Target, a DUF3788 domain-containing protein from Enterococcus: MDTNWQEKFSIDNQPTLEQMKKFGADTYFERLLDYLSEEYQPKFSIEYSKEKGKFGGWHLKAKRYGGNFGTIYFREGSVRMMVVVSDLFEEELSESIPLMSEQVQKTFNESKPVMGGYWFIVDANSEQAFEDLQYLIALRVRKLRKK

Starting design, a 94-residue minibinder: NVELSDDQKDAIKAMVAQFRDPSLPPVEYSPRNLTKDELKEILKELAKALPDHKDLFDHAEDFIKEYLDDGGKITLQDVNAFVKLVRKYDEENQ

Predicted starting complex, target first:
Amino acid sequence: MDTNWQEKFSIDNQPTLEQMKKFGADTYFERLLDYLSEEYQPKFSIEYSKEKGKFGGWHLKAKRYGGNFGTIYFREGSVRMMVVVSDLFEEELSESIPLMSEQVQKTFNESKPVMGGYWFIVDANSEQAFEDLQYLIALRVRKLRKK
Amino acid sequence: NVELSDDQKDAIKAMVAQFRDPSLPPVEYSPRNLTKDELKEILKELAKALPDHKDLFDHAEDFIKEYLDDGGKITLQDVNAFVKLVRKYDEENQ
Repeated sequence: MDTNWQEKFSIDNQPTLEQMKKFGADTYFERLLDYLSEEYQPKFSIEYSKEKGKFGGWHLKAKRYGGNFGTIYFREGSVRMMVVVSDLFEEELSESIPLMSEQVQKTFNESKPVMGGYWFIVDANSEQAFEDLQYLIALRVRKLRKK
Repeated sequence: NVELSDDQKDAIKAMVAQFRDPSLPPVEYSPRNLTKDELKEILKELAKALPDHKDLFDHAEDFIKEYLDDGGKITLQDVNAFVKLVRKYDEENQ
């Protein structure tokens, strides 16, 4: 990506999903969007953050089952997704973590639950990172669907 | 709609100060479980004081409501841990 995301799409210039796909064409964004749509049929919400850096600008929330189950942020050359996994799944997570990417292992092993959850932020920059996201999202959705 | 206690207001000020200057000494926070209404108001005040991070505090509010509805318990020490997490992400974004 040759331009800063926040410079191209200011608070007064909300992108469409198609514009997001075009901007993220060289990233995992379209694959991630397709996966979420096929698996969960969520409603997507395009929202703006004044946060500087990697969380700033327009971002995409995936919502269903009464909650947000993931938030996608744009950055130069990649996309980043936040997924909060309930500490109720701590044992199941701990058994799977050694098979995941270094970034996910680091988050789980170097932190304690905060506010009852593990706050994963994953750069979708490899097939392993993409597979990790699928697993984490599944746990988040399982929590939401259990009403 | 909940009026925060002086101790809770002082805790928010300390958290914001430590966010802005991490060299400040640690503060001990009450171990009492916060109600949903207290937490909502505390997160609103934190978001107002740290407006560049409002989205993370809004995300926390949604998740926390879910956690408390399931019988989870949250103290000021837990809120402080979240503020430190937000700062950690801010540093990694620099």

The site centered on a hydrophobic patch formed by target M82, V84, V114, M115 and W119, which the binder covered mainly with its third and fourth helices. Around it lay polar and charged target residues, including S49, E51, K54, R80, R140 and K143. All structures and binding outcomes here are computational estimates, and none was measured.

## Mutant 1: H53->Y/N93->D

This pair of swaps was predicted to be neutral. In a binder loop, H53 had rested against target E51, which the tyrosine only grazed. Near the end of helix 4, D93 turned a hydrogen bond with target R80 into a salt bridge but lost contact with target K54. Gains and losses may have cancelled, and the starting design remained the baseline.

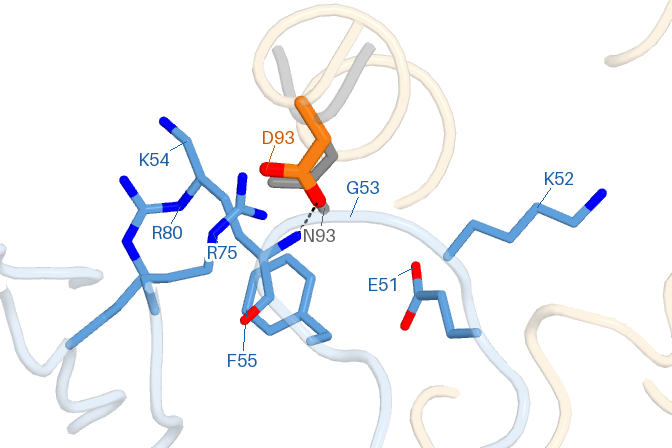
N93->D near target K54 and R80, with the old side chain in gray, the new one in orange and target residues in blue. Here and below, any dashes link polar atoms that lie close in one sampled model; the discussion ignores those that don't recur across predictions.

## Mutant 2: D55->H/N93->D

Predicted affinity was higher with these swaps, and both entered the baseline. On helix 3, D55 had touched only target S49, whereas the histidine also reached target H59 and Y73, hydrogen-bonding to the latter. Binder D93 formed salt bridges with target K54 and R80. The ring's wider reach plausibly helped, although neither swap was tested alone.

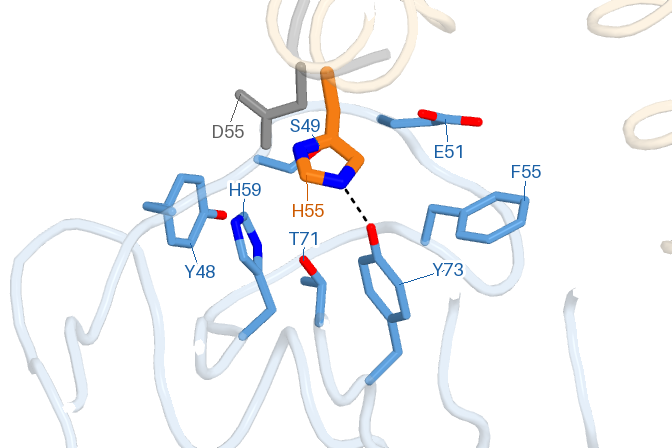
D55->H beside target S49, H59 and Y73.

## Mutant 3: F63->I/V79->K

This mutant was expected to be a much weaker binder than the baseline. On helix 3, isoleucine kept the contacts of F63 with target V84 and W119 but lost G116 and R140. On helix 4, V79 had packed against target M115, which the lysine scarcely reached. Either loss of packing could have contributed.

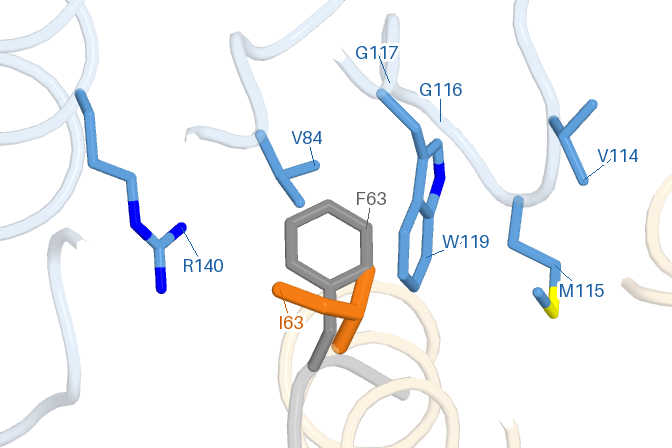
F63->I among target V84, G116, W119 and R140.

## Mutant 4: E66->N

This single swap on helix 3 was computed to be highly favorable and was carried forward. E66 had formed salt bridges with target R140 and K143, while the asparagine lay against target L144. Elsewhere, binder L43 met target M115, binder A60 met target W119, and binder D52 made a backbone hydrogen bond with target E51. The shorter, uncharged side chain may have let the binder settle more closely, outweighing the lost salt bridges.

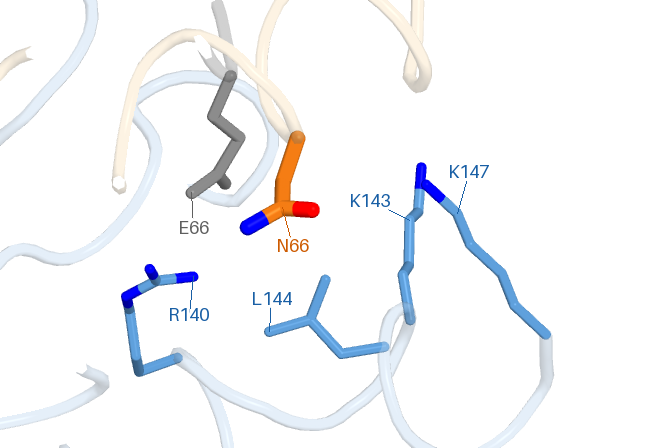
E66->N facing target R140, K143, L144 and K147.

## Mutant 5: F63->M/F82->A

Predicted affinity was far lower for this pair. Binder F63 had lain across target V84, V85, S86, G116 and G117, but the methionine contacted M115 and W119 instead. On helix 4, F82 had covered target V114, M115 and W119, and alanine only brushed the first two. Removing both rings probably left the patch poorly filled.

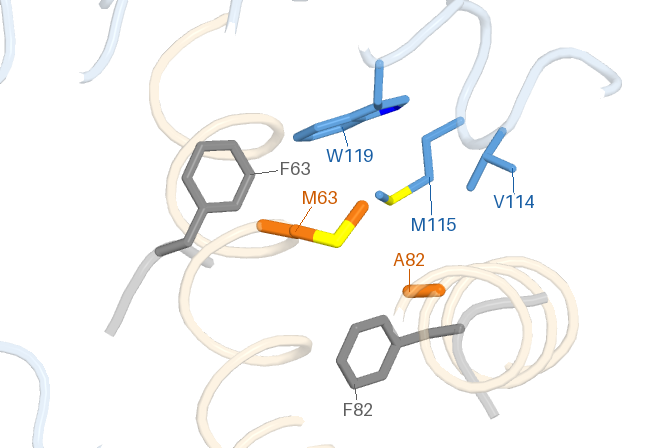
F63->M/F82->A near target V114, M115 and W119, with the old binder superimposed on the new pose.

## Mutant 6: F63->M

On its own, this swap was predicted to be strongly deleterious. Methionine retained target V84 and S86 but lost V85, G116 and G117. Glycines leave the backbone exposed, and a flat ring likely covered that surface better than a flexible chain could.

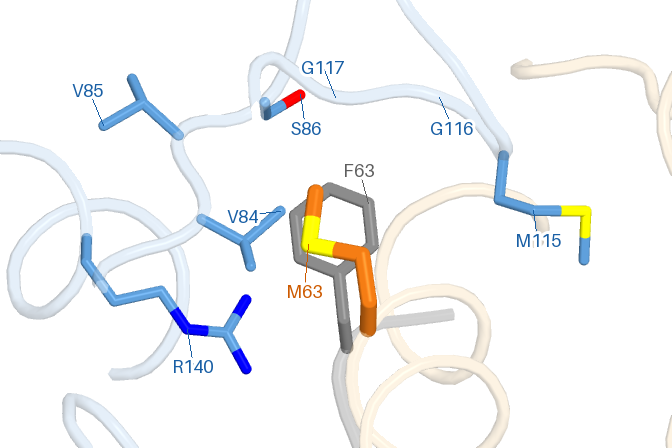
F63->M beside target V84, V85, S86, G116 and G117.

## Mutant 7: H55->D/H59->Q

These helix 3 swaps left predicted affinity about unchanged, so the baseline stood. Aspartate gave up the contacts of H55 with target E51, F55 and Y73 and gained a salt bridge to target K61, though it sat near the like-charged E47. At binder position 59, glutamine traded packing against target M82 and W119 for hydrogen bonds to T71 and Y73. New polar contacts seemed to offset the lost packing.

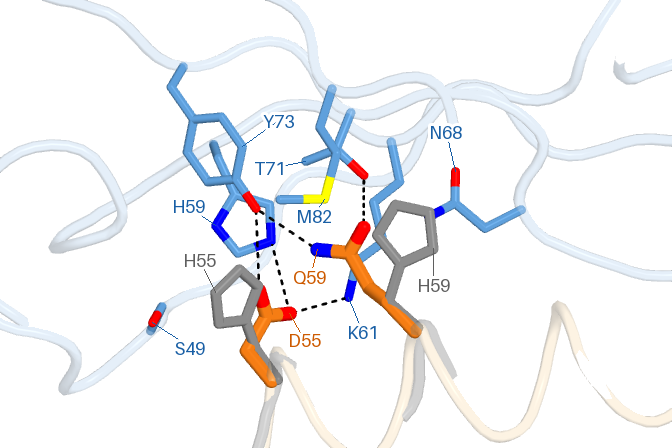
H55->D/H59->Q among target S49, H59, K61, T71 and Y73.

## Mutant 8: F82->L

Leucine here was predicted to be neutral and was not adopted. Like the phenylalanine, it touched target V114, M115 and W119, suggesting that hydrophobic coverage mattered more at this position than an aromatic ring.

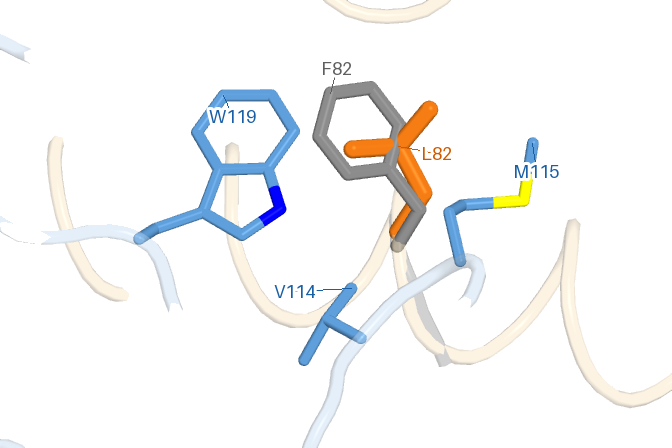
F82->L against target V114, M115 and W119.

## Mutant 9: L43->W/L56->N

The combination was computed to be very unfavorable. On helix 2, tryptophan contacted target M115 as L43 had, adding bulk but no new partner. On helix 3, asparagine kept the contact of L56 with target F55 but lost E51. Crowding at position 43 or a polar group beside the target's aromatic ring could have been responsible.

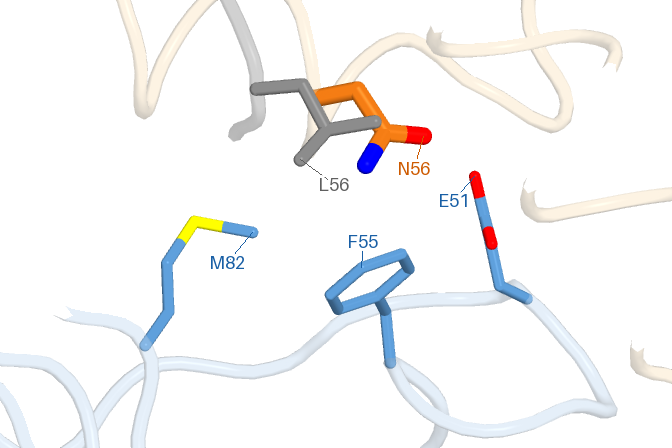
L56->N near target E51, F55 and M82.

## Mutant 10: F82->W

Predicted affinity was lower with tryptophan. It met the same target residues as F82, namely V114, M115 and W119, while binder A60 lost its contact with W119. Since leucine had been tolerated, the larger ring may have exceeded the available space.

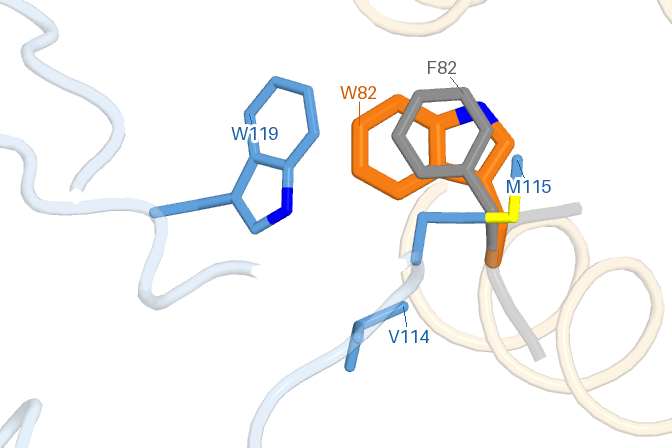
F82->W against target V114, M115 and W119.

## Mutant 11: H55->Y/F63->Y

The double tyrosine mutant was expected to be a weaker binder. Y55 lost the histidine's hydrogen bonds to target S49 and Y73. Y63 kept target V84 and reached W119, but left V85, S86, G116 and G117. Both positions remained aromatic, so ring size or hydroxyl placement may have mattered.

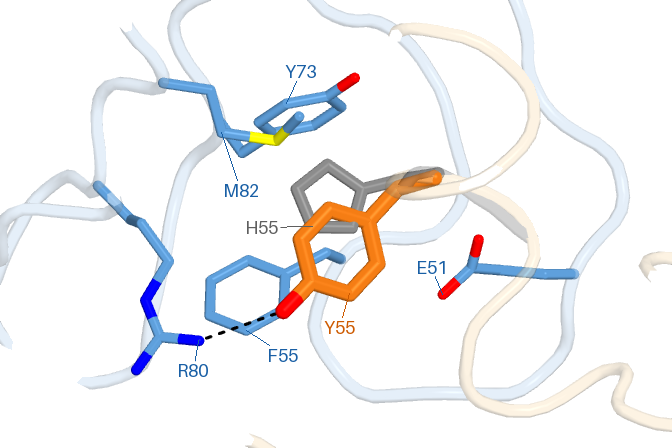
H55->Y near target E51, F55 and Y73, with the old binder superimposed on the new pose.

## Mutant 12: Y67->W/D93->E

Together, these swaps were predicted to be strongly deleterious. On helix 3, Y67 had hydrogen-bonded to target D87 and touched L88, and tryptophan did neither. E93 stayed against target G53 and K54 but lacked the aspartate's hydrogen bond to the K54 backbone. Each larger side chain lost a hydrogen bond, and their effects could not be separated.

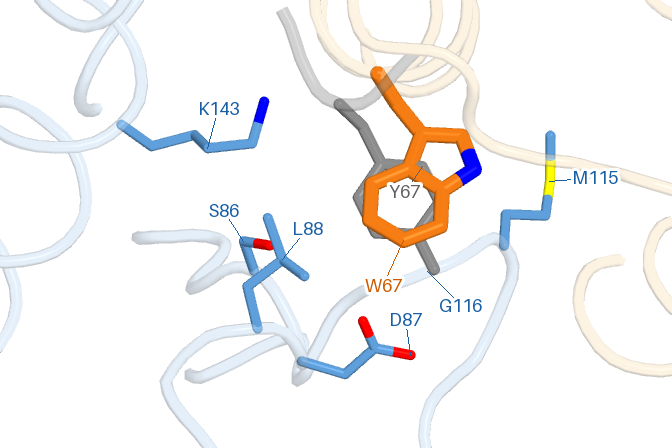
Y67->W beside target D87, L88 and G116.

## Mutant 13: I64->T/D93->N

This pair was predicted to be beneficial and became the baseline. On helix 3, I64 had only skimmed target M115, whereas threonine sat against it. Position 93 returned to asparagine, touching target G53 and K54 without the backbone hydrogen bond. Binder H55 also gained a hydrogen bond to target E51, and binder H59 reached target G70. Helix 3 may have seated better, but neither swap could be credited alone.

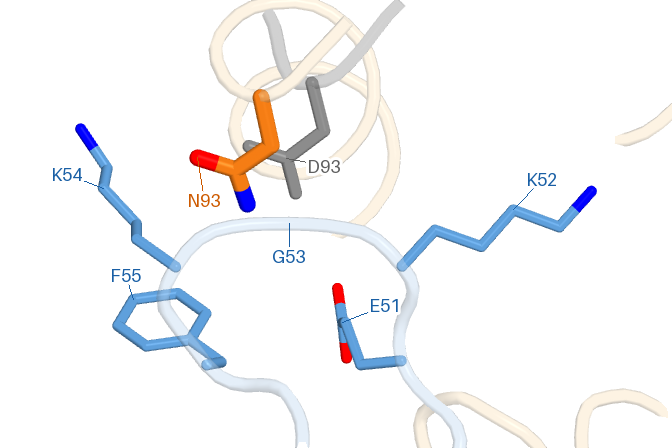
D93->N next to target G53 and K54.

## Mutant 14: Y67->R/F82->D

Predicted affinity was far lower with these two charged residues. The complex could not be modelled reliably, so there were no new contacts to interpret. In the baseline, Y67 had engaged target D87, L88 and G116, and F82 had covered target V114, M115 and W119. Burying an aspartate against that last, nonpolar group would probably be costly.

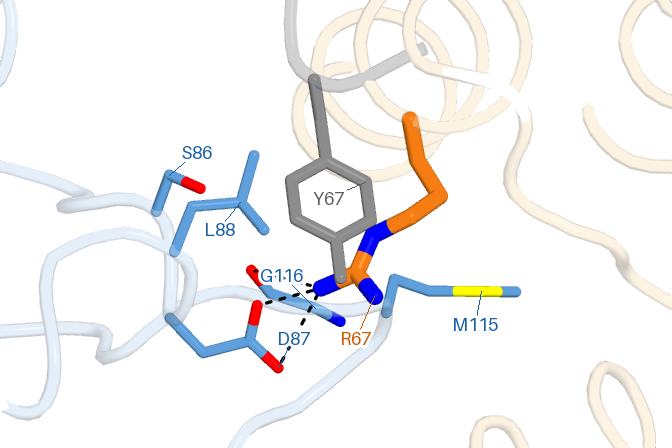
Y67->R with target D87, L88 and G116.

## Mutant 15: L43->W/V79->M

These swaps were computed to be unfavorable. Binder L43 and V79 had both leaned on target M115; tryptophan kept that contact, but methionine hardly made it. Binder H59 also lost its hydrogen bond to target T71, and binder F63 lost target V85. Extra bulk around M115 may have shifted the neighboring interface.

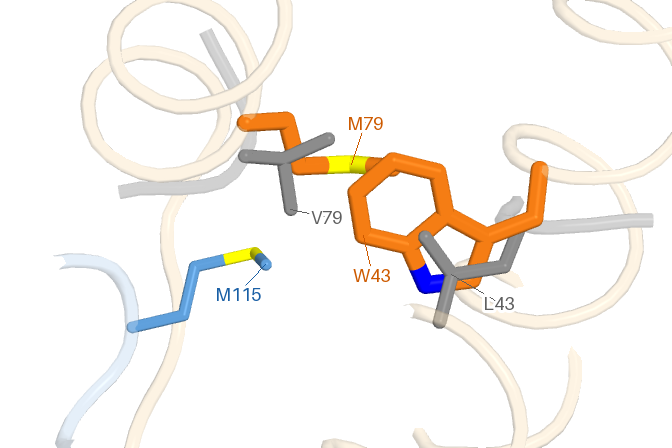
L43->W/V79->M around target M115.

## The final design and what the predictions favored

The best design was mutant 13, which differed from the start by D55->H/I64->T/E66->N and was expected to be a much stronger binder.

Final sequence: NVELSDDQKDAIKAMVAQFRDPSLPPVEYSPRNLTKDELKEILKELAKALPDHKHLFDHAEDFTKNYLDDGGKITLQDVNAFVKLVRKYDEENQ

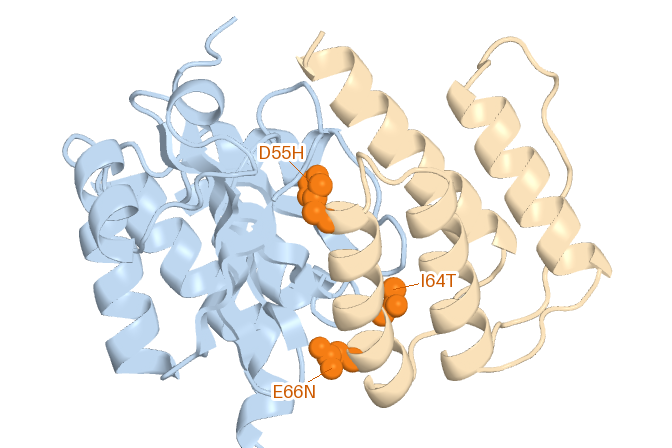
The final complex, with the target in pale blue, the binder in pale orange and side chains that differ from the start as orange spheres.

The predictions favored a closely fitted hydrophobic center. Binder position 63 did best with phenylalanine, lying over target V84 to S86, G116 and G117. Position 82 accepted phenylalanine or leucine against target V114, M115 and W119, while tryptophan was disfavored. At position 66, uncharged asparagine beside target R140 and L144 was much preferred to glutamate, despite the latter's salt bridges.

Evidence from paired swaps was less certain. It favored modestly sized L43, T64 and V79 around target M115, a nonpolar L56, and a Y67 able to hydrogen-bond to target D87. Histidine at binder position 55 suited the surface around target S49 and Y73, although aspartate did about as well when paired with binder Q59. Position 93 showed no consistent preference between asparagine and aspartate. The predictions argued against replacing binder F63, adding bulk around target M115, and placing charged or very small side chains at the positions tested against the hydrophobic patch.